User: The target is a DUF35 domain-containing protein from Pseudomonadota.

Target sequence: MSNDQAPKDYRESLIHLEYQYTAGSATTTFLNQVKEGRLVGQACPKCQAVYVPPRGSCPRDGIATTIEVPLTDKGCIESFTVVHIPIPGNPIVPPYVCAMVRLDKANISFLHLIQGVEIDNIRIGMRIQAVWKPKEEWTHSLENIKWFAPIDEPDIDVSTLRFQAS

Starting nanobody, numbered sequentially along the chain: QVQLQESGGGLVQPGGSLRLSCAASGSTSSIDVMGWYRQVPGKERELVATIARSGKIGFADSARGRFTISRGNAKNTVYLQMNNLKPEDTAVYYCWSLEAYGRAEDTWGQGTQVTVSS

Here is the predicted structure of the unmutated complex.
Amino acid sequence: MSNDQAPKDYRESLIHLEYQYTAGSATTTFLNQVKEGRLVGQACPKCQAVYVPPRGSCPRDGIATTIEVPLTDKGCIESFTVVHIPIPGNPIVPPYVCAMVRLDKANISFLHLIQGVEIDNIRIGMRIQAVWKPKEEWTHSLENIKWFAPIDEPDIDVSTLRFQAS
Amino acid sequence: QVQLQESGGGLVQPGGSLRLSCAASGSTSSIDVMGWYRQVPGKERELVATIARSGKIGFADSARGRFTISRGNAKNTVYLQMNNLKPEDTAVYYCWSLEAYGRAEDTWGQGTQVTVSS
Repeated sequence: MSNDQAPKDYRESLIHLEYQYTAGSATTTFLNQVKEGRLVGQACPKCQAVYVPPRGSCPRDGIATTIEVPLTDKGCIESFTVVHIPIPGNPIVPPYVCAMVRLDKANISFLHLIQGVEIDNIRIGMRIQAVWKPKEEWTHSLENIKWFAPIDEPDIDVSTLRFQAS
Repeated sequence: QVQLQESGGGLVQPGGSLRLSCAASGSTSSIDVMGWYRQVPGKERELVATIARSGKIGFADSARGRFTISRGNAKNTVYLQMNNLKPEDTAVYYCWSLEAYGRAEDTWGQGTQVTVSS
């Protein structure tokens, strides 16, 4: 049986809890805007890196991210994975695609679903835009976005993007 | 389709003031946020200030306290009042707009040069 799950799960839970505690205000501000259908990143005043979702501080400079940056819901696929094994609690039937989504003007990526394209046609650099749930279903959650789907724009070269998700 | 037209840039001495204007035309009913970015040659565009249709204002730290942003009522015009200008404020200033959610599209103006030098 798995000793891996107990130590790993415990440490991930501790890290998650500590991040929630230290980033609570930034997260709340962000999710209040998501409830209204807005994606608002936070930028570091020193390096101007734009974080979405924000964590309240810039991990590169160790200072607060004080600048709110309204963003479009367009971006690109920075990387992706085809999920073949069911994840407990996730009602989506495999196979499906999860991607690191880089929103335009953002300097980090976040994980979300990709739909509206055959799995074999998904490409790194593919241009995508959010598909939102109906407005009456919106909550304080990024699940207000059902998935990202391709748009009719040329692929971009992701190697040209300012620093990658870490 | 939204089009943005900037005006008001120019040459000014340190400590001086300029007022930039931006008028949106075309399909303007869906515009939620308007604002200003600036770009120094060789650097990426950086946010200066934004104002939402609700009146919510955002500023970059470099602009806070010296610049003010305002928006015409039902008009699709945004103004940036820049006071106590410094040489580091020299840049091309771009008007920017963001449409309301559902399909959040942005639009950029052509830019207006602001030069602060003695």

Model: All structures here are computed rather than measured, so every effect on binding is a prediction.

User: What does A104N do in the binder's CDR3?

Model: It is predicted to be advantageous and becomes the running best. Alanine rests against target D73. Asparagine keeps that contact, reaches target T72 and hydrogen-bonds to the backbone of target G37, while its own backbone bonds to that of D73. The amide probably helps by engaging polar groups that a methyl cannot.

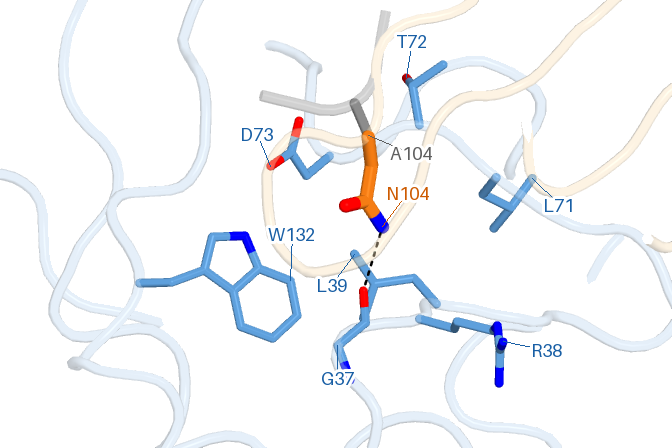
A104N near target G37, T72 and D73, with the old side chain gray, the new one orange and target residues blue. In every panel, a dashed line is a polar contact in that particular model; a bond that most other predictions lack is treated as absent in the text.

User: What about L98M, Y101W and E105S together in CDR3?

Model: This candidate is a far poorer predicted binder and is dropped. Methionine covers target P70, L71 and T72 as leucine does. Tryptophan trades a hydrogen bond to target R38 for packing against target W138. Serine gives up a salt bridge to target K74 and a hydrogen bond to target Q129. The lost polar contacts are a plausible cause, but no substitution is isolated.

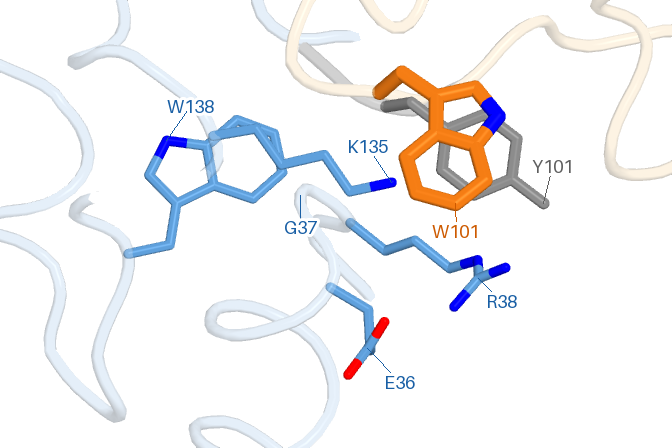
Y101W beside target R38 and W138.

User: How do I57A, Y101H and D106E fare?

Model: The modelled interface improves, and all three enter the running best. Binder position 57, in CDR2, has no lasting contact either way. In CDR3, H101 loses tyrosine's hydrogen bond to target R38 and only grazes the surface, while E106 stays against target T72 and adds a salt bridge to target K105. Binder N104 loses its backbone bond to target D73. Glutamate's longer reach may outweigh these losses, though the credit belongs to the set.

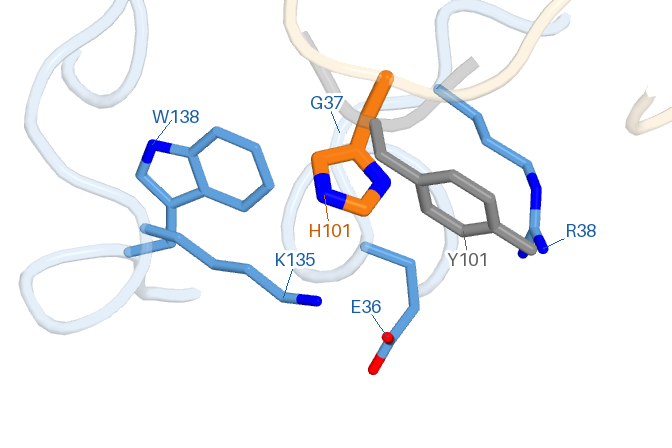
Y101H among target E36, G37, R38, K135 and W138.

User: And F59Y in CDR2?

Model: It is predicted to be tolerated, with no real gain, so F59 stays. Either ring merely brushes target I67, and the added hydroxyl finds no steady partner.

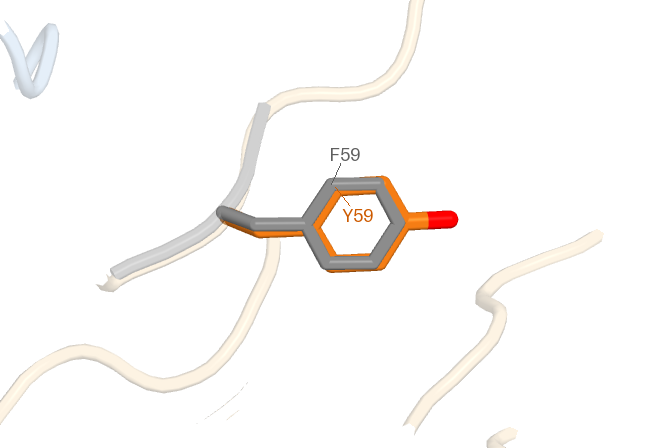
F59Y, with no target residue near enough to be drawn.

User: What happens with K56V, in the same loop?

Model: The modelled interface deteriorates, and K56 is kept. Lysine forms a salt bridge with target E68, whereas the short, uncharged valine makes no sustained contact. Binder V33 also comes away from target P70, so the cost may extend beyond the charge pair.

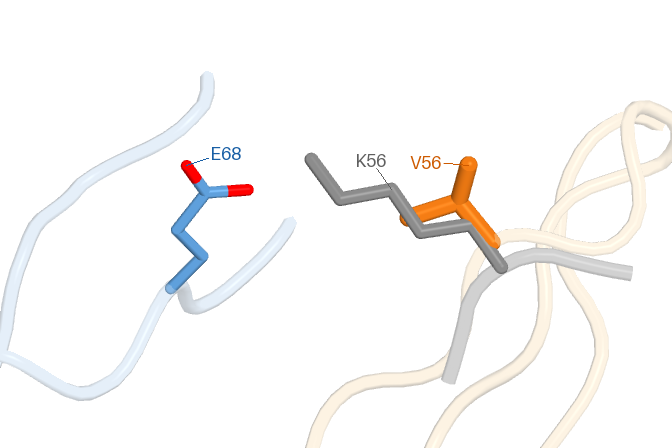
K56V and target E68.

User: What does D32R do in CDR1?

Model: It is predicted to be severely damaging and is set aside. Aspartate forms a salt bridge with target R38, but with arginine the binder cannot be placed reliably. Repulsion between positive side chains is a reasonable inference, although there are no trustworthy new contacts to inspect.

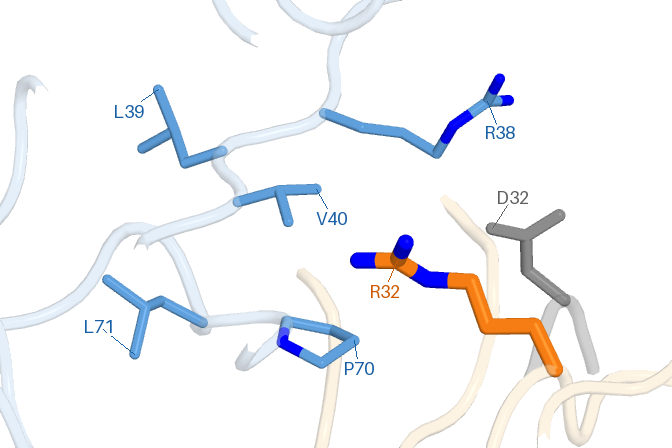
D32R near target R38, L39 and V40.

User: How about G102P in CDR3?

Model: This candidate is a better predicted binder and takes over as the running best. Glycine skims target D73 and W132, and proline has no stable contact of its own. Nearby, binder H101 settles against target W132, and binder N104 gains a hydrogen bond to target D73 while losing the one to target G37. Binder V33 and K56 also lose their respective contacts with target P70 and E68. Proline restricts the backbone, so it may help by shaping the loop for its neighbours.

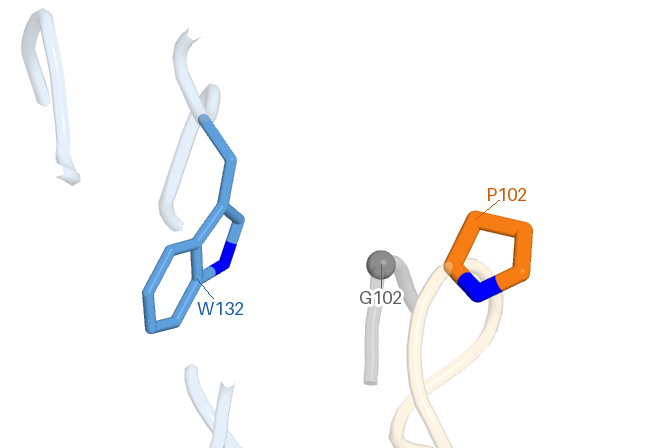
G102P beside target W132.

User: What follows from combining H101L, N104L and E106N?

Model: The modelled interface deteriorates sharply, so none is kept. In the running best, H101 lies against target W132 and W138, N104 hydrogen-bonds to target D73, and E106 pairs with target K105. The candidate has no dependable binding arrangement. Removing polar groups and a charge from CDR3 could explain that, but the blame cannot be apportioned.

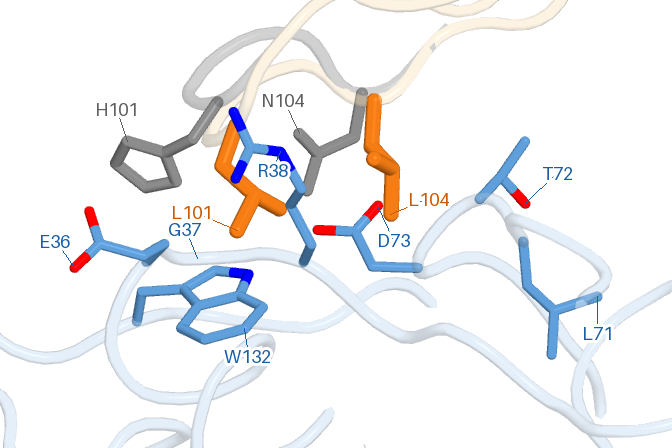
H101L and N104L laid onto the earlier design's pose, near target G37, D73 and W132.

User: And D32S with L98H and E105K?

Model: The combination is predicted to be highly damaging and is discarded. Serine loses the salt bridge to target R38, and lysine at binder position 105 loses the one to target K74. H98 still meets target P70 and L71 and hydrogen-bonds to the L71 backbone, but leaves T72. Framework packing by binder Y37, L47 and W108 also goes, despite some new contacts. The broken charge pairs are likely contributors.

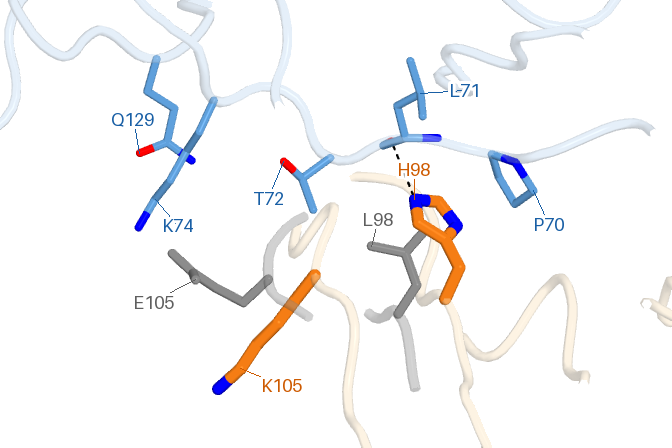
L98H and E105K with target P70, L71, T72 and K74.

User: What does D32S do alone?

Model: It gives a much poorer predicted binder, so D32 remains. The salt bridge to target R38 disappears with nothing in its place. This substitution is enough for a large predicted loss, suggesting that a neutral hydroxyl cannot stand in for the carboxylate.

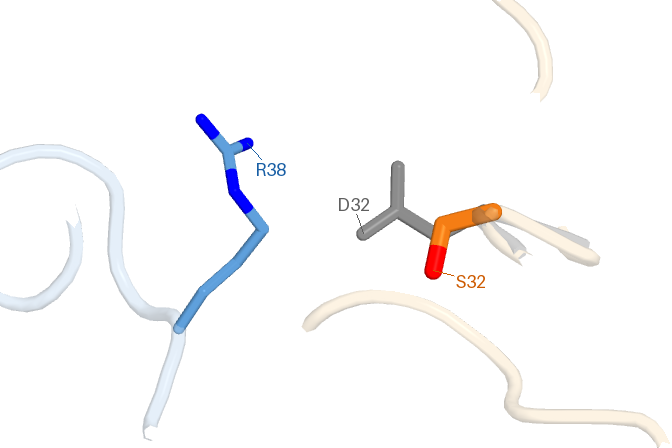
D32S and target R38.

User: What about returning to alanine with N104A?

Model: That is predicted to be strongly damaging, and asparagine stays. N104 packs against and hydrogen-bonds to target D73, whereas alanine has only glancing contact with target T72, D73 and Q129. Binder H101 also shifts from target W138 toward G37, R38 and D73. The amide therefore seems both to hold the target and to help position the loop.

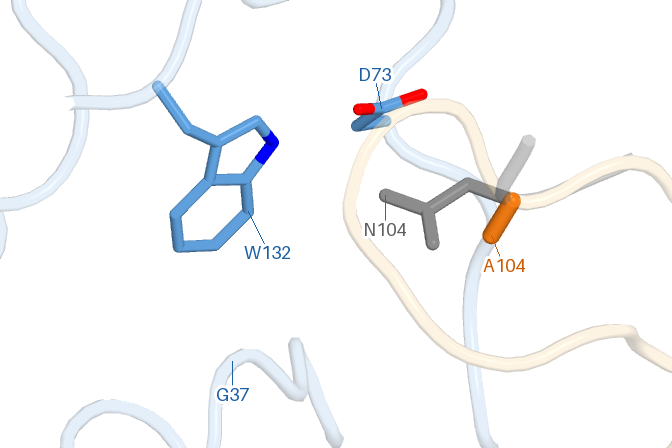
N104A near target G37, D73 and W132.

User: How does D32G compare with the running best?

Model: It is a far poorer predicted binder and is not adopted. Glycine has no side chain to pair with target R38, and binder L47 slips off target V69. With arginine, serine and glycine all costly here, the missing negative charge is the simplest shared explanation.

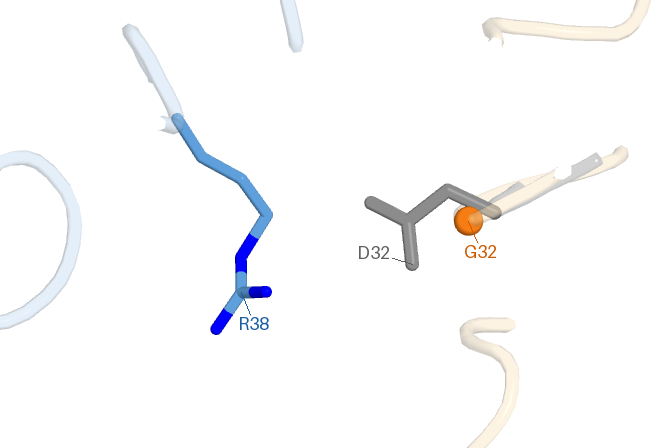
D32G beside target R38.

User: What if P102G, N104A and E106D are made together?

Model: The modelled interface deteriorates, and the running best stands. G102 makes backbone hydrogen bonds to target G37 and W132, A104 makes them to target D73 and Q129, and D106 retains the salt bridge to target K105. Binder R103 gains contact with target Q129, but binder H101 leaves target W132 and W138. The predicted loss is smaller than for N104A alone, perhaps because glycine lets the loop find compensating bonds.

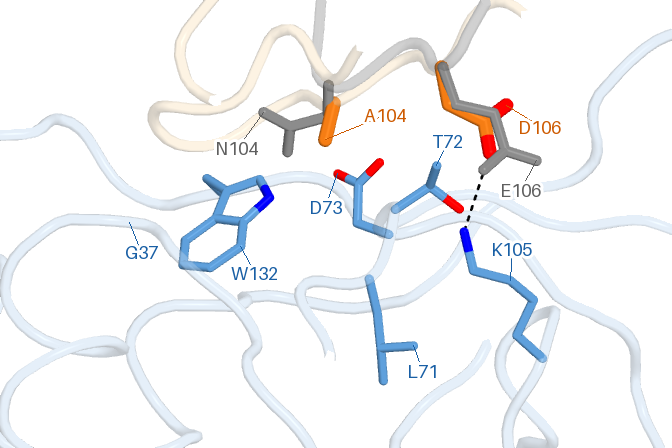
N104A and E106D with target T72, D73 and K105.

User: What does F59D do?

Model: The modelled interface is about as good as before, and F59 is retained. Phenylalanine's faint contact with target I67 vanishes, and aspartate picks up no regular partner. Together with the tyrosine result, this suggests the position contributes little.

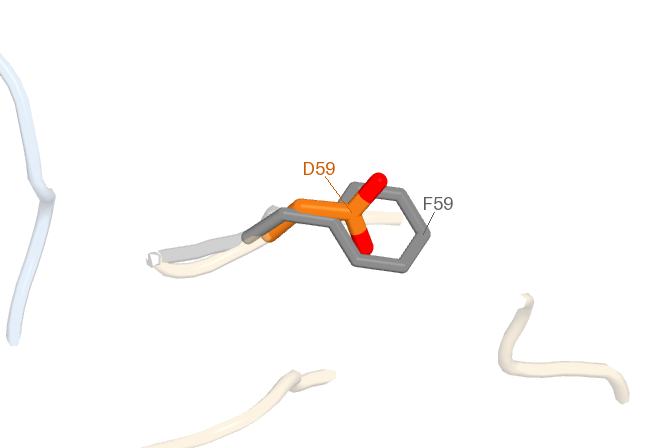
F59D, with no target residue within drawing distance.

User: And L98E in CDR3?

Model: It is predicted to be very damaging, so leucine stays. L98 nestles against target P70, L71 and T72, while the glutamate candidate cannot be positioned with confidence. Burying a charge against this largely nonpolar patch probably costs too much.

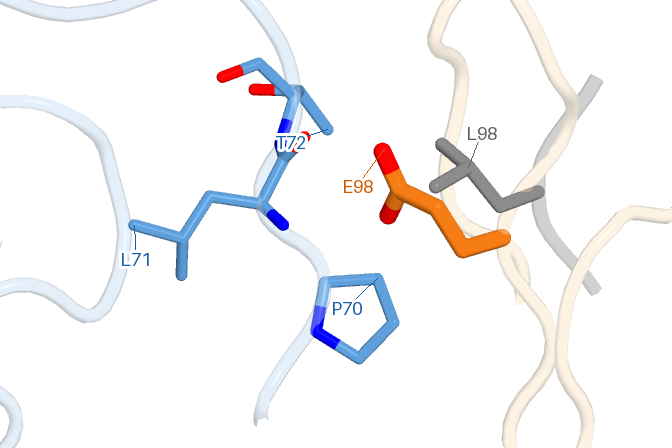
L98E at target P70, L71 and T72.

User: How does H101Q fare?

Model: It is predicted to be tolerated, leaving the running best unchanged. Like histidine, glutamine lies against target W132 and W138, and it adds contact with target G37 and a hydrogen bond to target D73. Meanwhile binder N104 moves its hydrogen bond to the D73 backbone, and binder L98 loses target L71. The gains and losses may cancel.

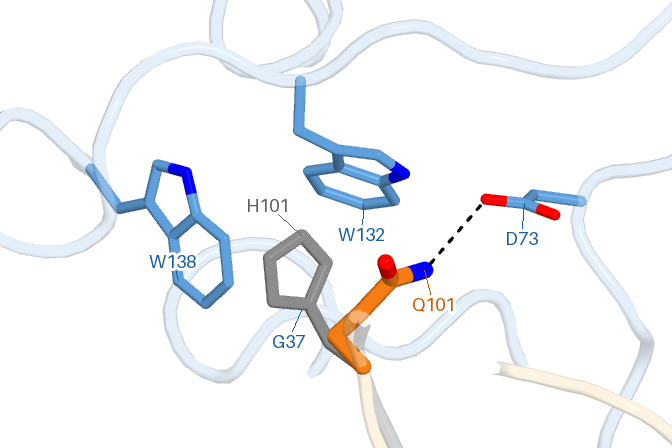
H101Q among target G37, D73, W132 and W138.

User: What about H101Y?

Model: This candidate is a comparable predicted binder, and histidine is kept. Tyrosine rests on the same target residues, W132 and W138, so either ring appears to suit that aromatic surface.

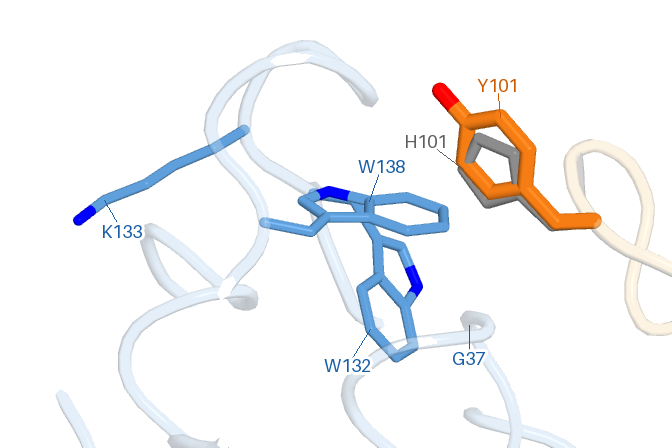
H101Y beside target W132 and W138.

User: What happens with E106H?

Model: The modelled interface deteriorates greatly, and E106 stays. Glutamate sits against target T72 and forms a salt bridge with target K105, whereas histidine leaves the binder's placement uncertain. A mostly neutral ring presumably cannot replace the acid opposite that lysine.

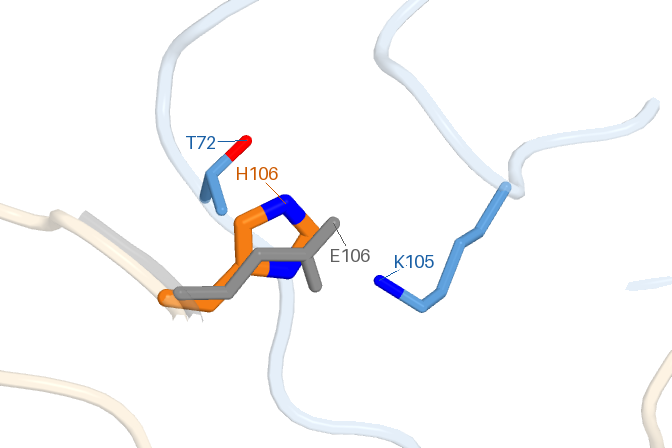
E106H laid onto the earlier design's pose, with target T72 and K105.

User: Which design is best overall?

Model: The one carrying I57A, Y101H, G102P, A104N and D106E. It is a far better predicted binder than the starting nanobody, and its interface is modelled with confidence.

Final sequence: QVQLQESGGGLVQPGGSLRLSCAASGSTSSIDVMGWYRQVPGKERELVATIARSGKAGFADSARGRFTISRGNAKNTVYLQMNNLKPEDTAVYYCWSLEAHPRNEETWGQGTQVTVSS

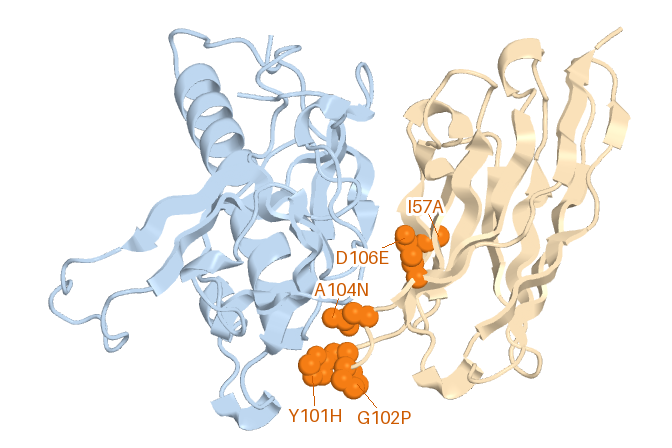
The whole final complex, with the target pale blue, the binder pale orange and side chains that differ from the start as orange spheres.

User: What does this target want from a binder?

Model: The predictions favor acidic side chains facing its basic ones: binder D32 with target R38, binder E105 with target K74, and binder E106 with target K105. Single substitutions support this at 32 and 106, while the case for E105 rests on combinations. Aspartate at 106 can also form the bridge, so glutamate's advantage over it is unproven.

They also favor nonpolar packing around target P70, supplied by binder L98 with W96 and T50 alongside. In CDR3 they prefer asparagine at 104 for hydrogen bonding to target D73, and proline at 102, probably for loop shape. Binder position 101 accepts histidine, glutamine or tyrosine against target W132 and W138. The framework adds Y37 and W108 against target K105, L47 against target V69, and D61 at target P45 and T66, though no substitution tests these.

Binder position 59 looks permissive, and I57A has no demonstrated benefit of its own. Lysine is preferred to valine at 56, although its salt bridge is absent from the final model. Above all, the predictions argue against removing or reversing the binder's paired negative charges, placing an acid at 98, or trimming N104 to alanine.